# Fitting a nanobody to the helices of a carbonic anhydrase

A helical surface that mixes greasy and charged side chains poses an awkward problem. A binder has to cover the hydrocarbon while giving nearby polar groups partners to replace the water they lose. Here the surface belonged to a carbonic anhydrase from Planctomycetota, and the binder was a nanobody. All structures and effects on binding below were computed, with no laboratory measurement behind them.

Target sequence: MSFCTAINCMDGRIQLLVIPFLQTRFKAEFVDCITEPGPVRVFDQTTDPAMLKSILTRIDISVNHHGSSQIAVCAHPDCSGNPVEDEVQKAQLKKATAFLKETYPAVTVAGFWIESNQQPQEYC

Starting nanobody: QVQLVESGGGLVQPGGSLRLSCAASGFIYYILFWGWYRQAPGKQRELVARFFDYGFASYADSVKGRFTISGDNAKNTVYLQMNSLKPEDTAVYYCNALAIVRGTPGKAQAYWGQGTQVTVSS

Predicted complex (target, then binder):
């Protein structure tokens, strides 16, 4: 069995866009879904360190126990859990992606921006 | 400001055991995770083990079943119990922590110890 990791907003509007896309993009049978309301903000703002630790623990399970060799970080406009301008959220996406590349240097990490009702676009 | 200090390294024969300790000091608000890395001469630094609370730990394939990482967040200390040591485990072992310091909220940063030598030879 092959796994990849997806760090994504909990927003239901994008789940069926993201999961099948990643299965194809990473050639993974399963996508471990790690969701929060606007998770890219958690990597930029650590005012909730317990949430950041929970996300990192779930990433570690996906990478080191399931053997995921690719991580996707996803962000999308009109996110209630992260109500910032799109360019601010895109900057947060870059920062989260860079942080995970440093933390898991043997894993492929990519950031994706998902416009409404469109396939994810690799942004970083 | 934040200092990580390793101890417990040394010379041991193959099949032996060592226990490494790493204590963090300074103005620490929150430790997100601990890690042990090692670097053998002429090789790149590699992750050996990573520790999160609640018994979650991960290990490099080369050490699974032989090494155990554990932590005591009340003492800001992480441990690496190394059993069934092999010559290929010879390296400088570094502890690492991802932490948030007091007085600068919002930024998690990695901190590293100076390293402790482990030598496994007959």

Numbering runs sequentially along each chain, without an antibody scheme. Each round made one mutation in the working design, the best so far, and was judged against it.

Round 1. Ala57Thr changed a CDR2 residue whose backbone hydrogen-bonded to the target's His65. The variant scored below the working design. It had no reliable pose, so the cause was unclear, though a branched side chain may have strained the local backbone.

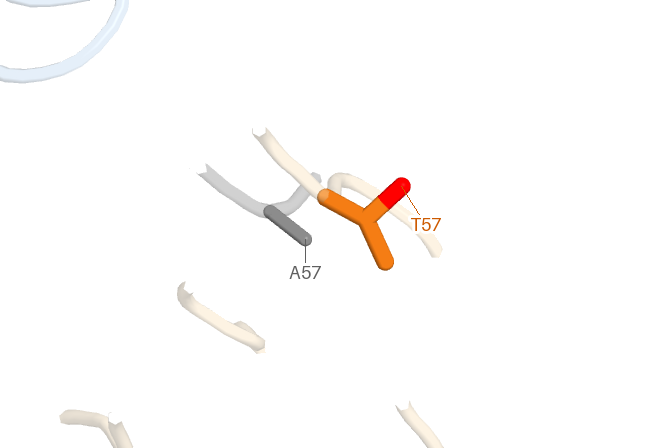
Ala57Thr, with the old side chain gray and the new one orange; target residues, blue in these close-ups, are too distant to appear here. The close-ups each come from a single predicted structure, whose polar contacts are dashed; the text counts only contacts that most of the models share.

Round 2. Leu32, in CDR1, nestled against the target's Leu52, Lys53 and Leu56. With Leu32Glu, the score fell far below the working design's. No convincing pose emerged, and a likely reason was the cost of burying a carboxylate beside leucines.

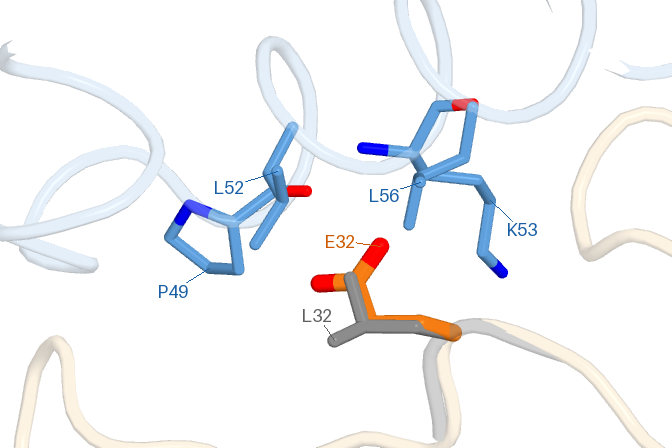
Leu32Glu, overlaid on the earlier pose, with target Pro49, Leu52, Lys53 and Leu56.

Round 3. Ser58Asn replaced a CDR2 serine that hydrogen-bonded to the target's Asp60 and Asn64 and rested against the latter. It scored below the working design, and its placement was uncertain. Asparagine can form hydrogen bonds too, but its longer reach may have suited these partners poorly.

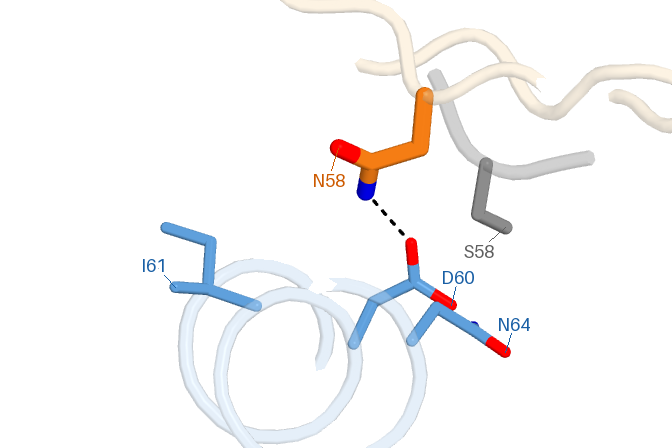
Ser58Asn with target Asp60, Ile61 and Asn64.

Round 4. The ring of Phe56, in CDR2, lay against the target's Thr57 and Ile61. Phe56Ser came in far below the working design. The complex could not be modelled with confidence, plausibly because serine was too small to cover that stretch of helix.

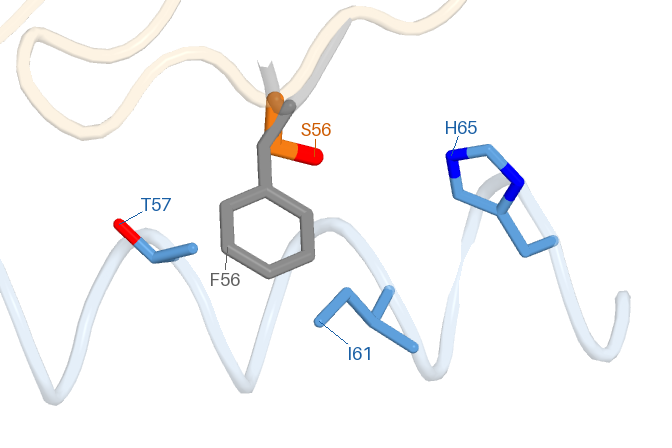
Phe56Ser, overlaid on the earlier pose, with target Thr57, Ile61 and His65.

Round 5. Leu32Phe put an aromatic ring in place of the leucine touching the target's Leu52, Lys53 and Leu56. The result was far below the working design, without a dependable pose. Hydrophobicity alone was apparently insufficient, and the site probably required leucine's size and shape as well.

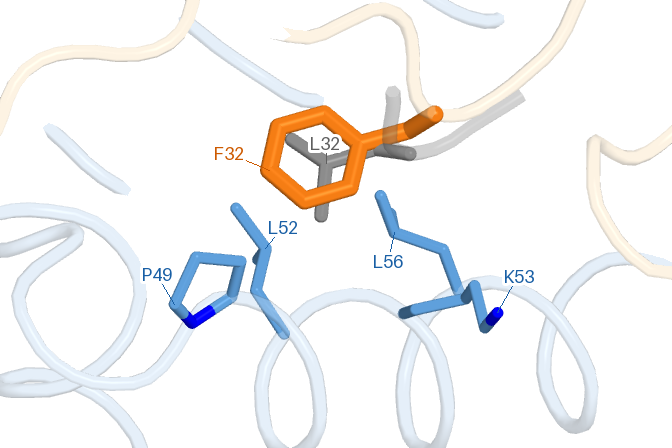
Leu32Phe with target Pro49, Leu52, Lys53 and Leu56.

Round 6. Ala110His enlarged a CDR3 residue that had no consistent contact with the target. This variant scored above the working design and took its place. His110 leaned on the target's Glu102 and Thr103 and hydrogen-bonded to Thr103, while the binder's Arg50 gained a hydrogen bond to target Tyr104. The polar ring seemed to bridge a gap that alanine was too short to cross.

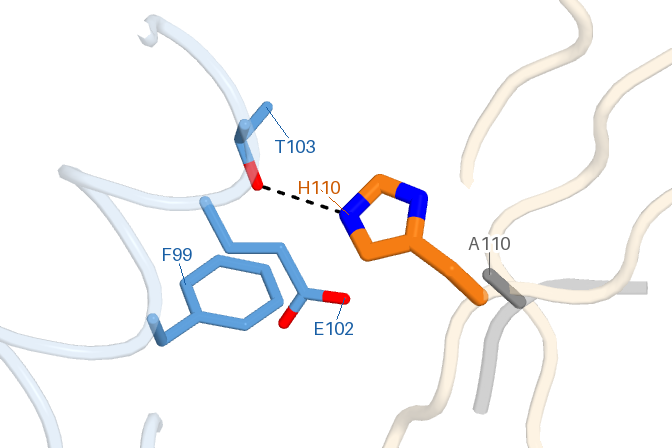
Ala110His with target Phe99, Glu102 and Thr103.

Round 7. Leu32Arg brought a positive charge to the binder position facing Leu52, Lys53 and Leu56. It scored far below the working design, which now carried His110. No trustworthy pose was found. Arginine's length and charge, next to a lysine, were probably both unwelcome where a compact hydrocarbon had fitted.

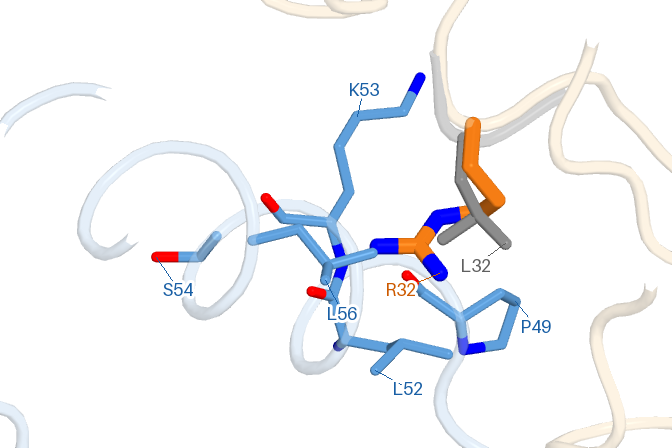
Leu32Arg, overlaid on the earlier pose, with target Pro49, Leu52, Lys53, Ser54 and Leu56.

Round 8. Tyr30, in CDR1, covered the target's Pro49 and Lys53. Tyr30Leu landed below the working design. Leucine only grazed Pro49, and the binder lost Ile31's backbone hydrogen bond to Lys53, along with Arg50's salt bridge to Asp60 and hydrogen bond to Tyr104. The broad ring may have helped seat the whole nanobody.

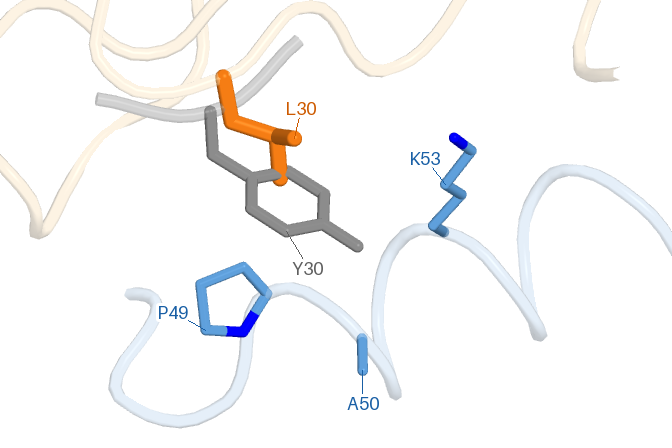
Tyr30Leu with target Pro49, Ala50 and Lys53.

Round 9. Asp53Trp swapped out a CDR2 aspartate that lay against the target's Lys53 and formed a salt bridge with it. The score dropped far below that of the working design, and the binding mode was unresolved. Losing the charge pair was a likely cause, perhaps compounded by tryptophan's bulk.

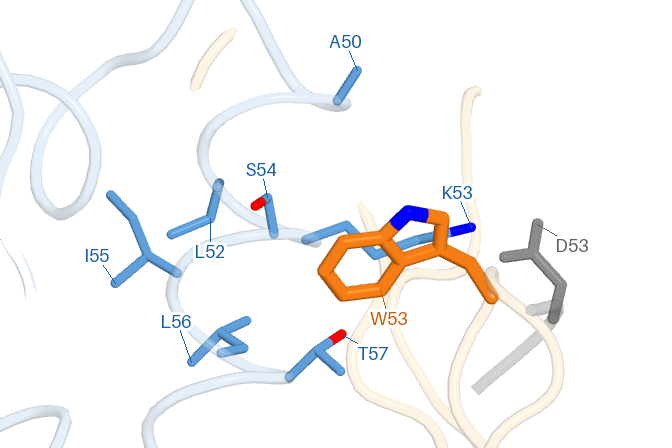
Asp53Trp, overlaid on the earlier pose, with target Ala50 and the stretch from Leu52 to Thr57.

Round 10. Arg50, in CDR2, paired with the target's Asp60 and hydrogen-bonded to Tyr104. Arg50Tyr scored far below the working design. The model gave no firm pose, but a neutral, rigid tyrosine could presumably replace neither arginine's charge nor its ability to link separate parts of the target.

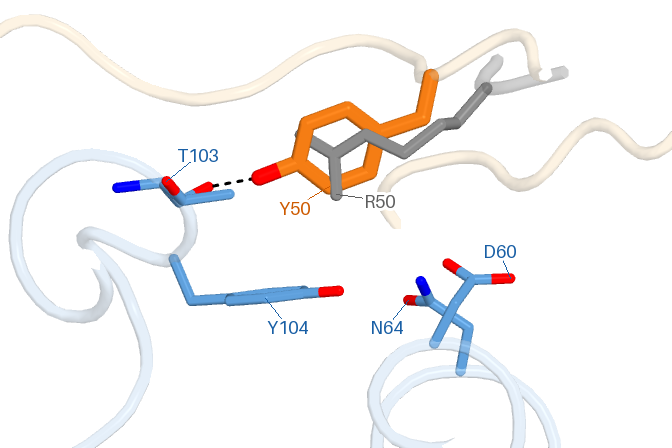
Arg50Tyr with target Asp60, Asn64, Thr103 and Tyr104.

Round 11. Gly106Asp added a side chain in CDR3, where glycine shared a backbone-to-backbone hydrogen bond with Thr46 in a target loop. It scored about level with the working design, which was retained. Asp106 still bonded to Thr46 through its backbone, suggesting that the carboxylate mattered little.

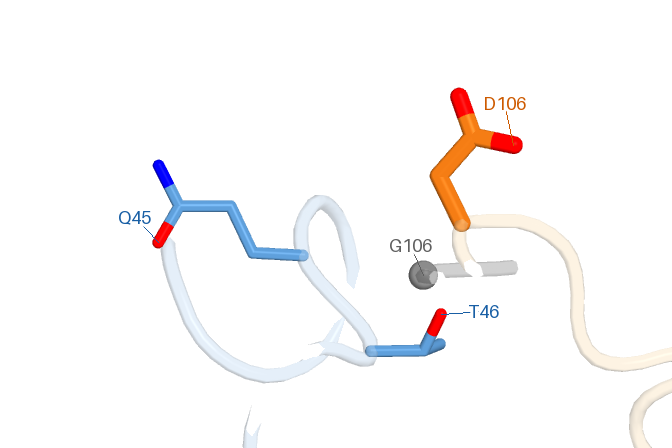
Gly106Asp with target Gln45 and Thr46.

Round 12. Gly106Thr placed a branched residue at the same backbone contact with the target's Thr46. The score was essentially unchanged, and glycine stayed. The hydrogen bond between the backbones survived, as might be expected of a contact that needs no particular side chain.

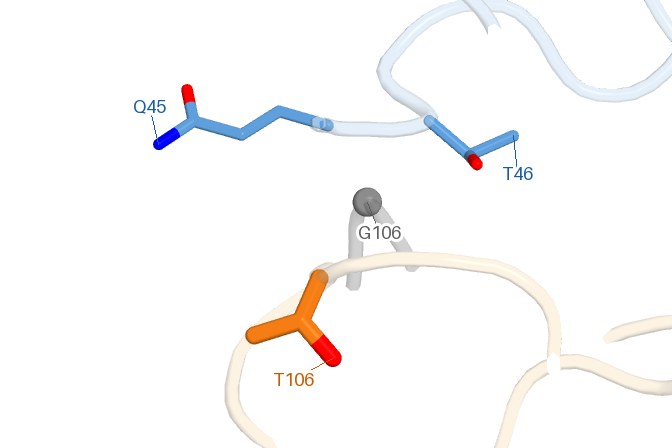
Gly106Thr with target Gln45 and Thr46.

Round 13. His110Glu exchanged the ring touching the target's Glu102 and Thr103 for an acid. The variant finished below the working design. Glu110 made no lasting contact, possibly because Glu102 repelled it. The binder's Arg50 also lost its links to Asp60 and Tyr104, and its Asp53 lost the salt bridge to Lys53.

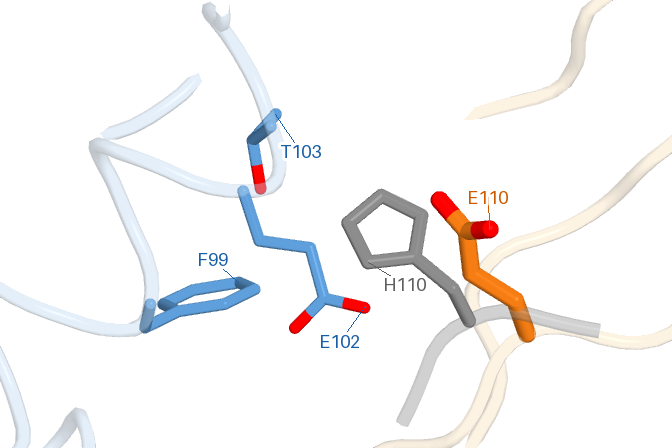
His110Glu with target Phe99, Glu102 and Thr103.

Round 14. Phe56Tyr added a hydroxyl to a ring that, in the working design, touched only the target's Thr57. It scored far above that design and replaced it. Tyr56 lay against Thr57, Asp60, Ile61 and His65, hydrogen-bonding to Asp60, His65 and the backbone of Ile61. Taken with the serine result, this suggested that a hydroxyl helped when a ring carried it out to those partners.

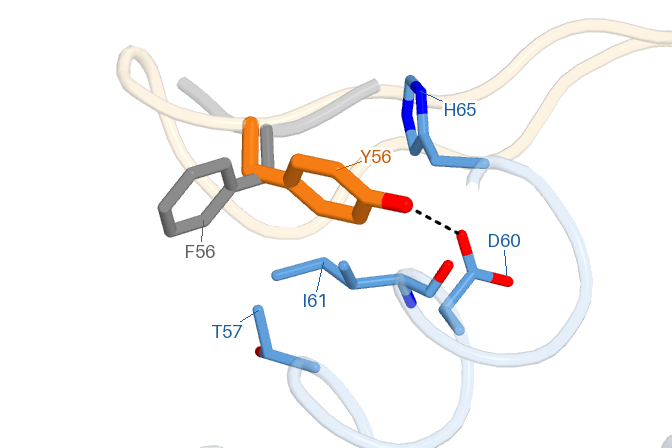
Phe56Tyr with target Thr57, Asp60, Ile61 and His65.

Round 15. Asp53Thr substituted a small neutral residue for the binder's salt-bridge partner of Lys53. It ended far below the working design, with no credible pose. Since small threonine and large tryptophan both fared badly, the missing negative charge was the simplest shared explanation.

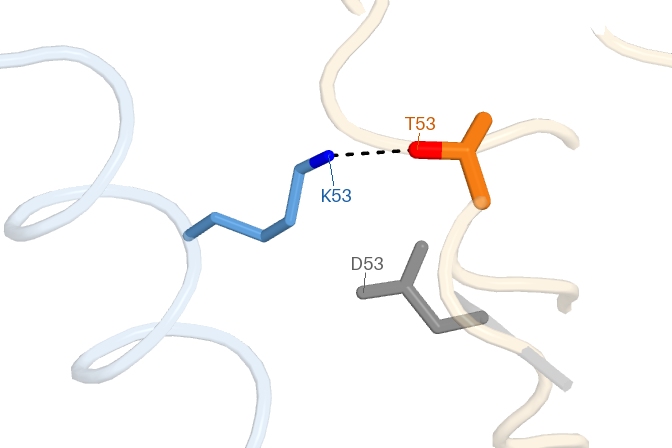
Asp53Thr with target Lys53.

The best design overall combined Ala110His and Phe56Tyr. It scored far above the starting nanobody, and its predicted interface was moderately confident.

Final nanobody: QVQLVESGGGLVQPGGSLRLSCAASGFIYYILFWGWYRQAPGKQRELVARFFDYGYASYADSVKGRFTISGDNAKNTVYLQMNSLKPEDTAVYYCNALAIVRGTPGKAQHYWGQGTQVTVSS

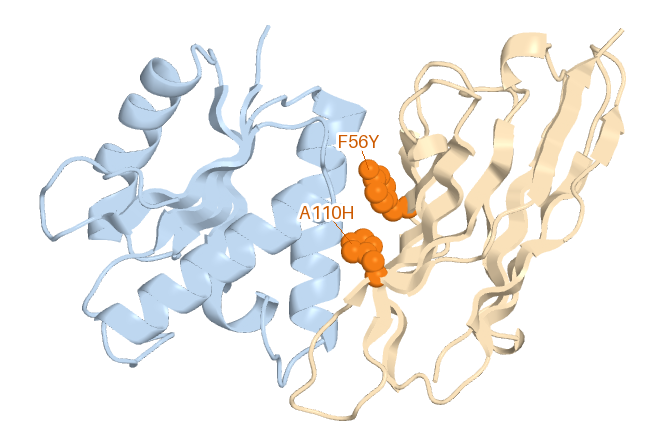
The final complex, with the target pale blue, the binder pale orange and the mutated side chains, Tyr56 and His110, as orange spheres.

The predictions favored a binder that matched both the shape and the charges of these helices. In CDR1, that meant leucine at 32 against the target's Leu52, Lys53 and Leu56, and an aromatic ring at 30 over Pro49 and Lys53. In CDR2, it meant Asp53 opposite Lys53, Arg50 opposite Asp60, a tyrosine at 56 reaching Asp60, Ile61 and His65, and small residues at 57 and 58. In CDR3, histidine at 110 suited Glu102 and Thr103, while position 106 tolerated different side chains. The binder's Phe33, Phe52 and Leu98 added hydrophobic contact but were never varied.

The changes to avoid, by the same predictions, were charge or extra bulk at 32, removing the rings at 30 or 56, neutralizing 50 or 53, and placing an acid at 110 beside the target's Glu102.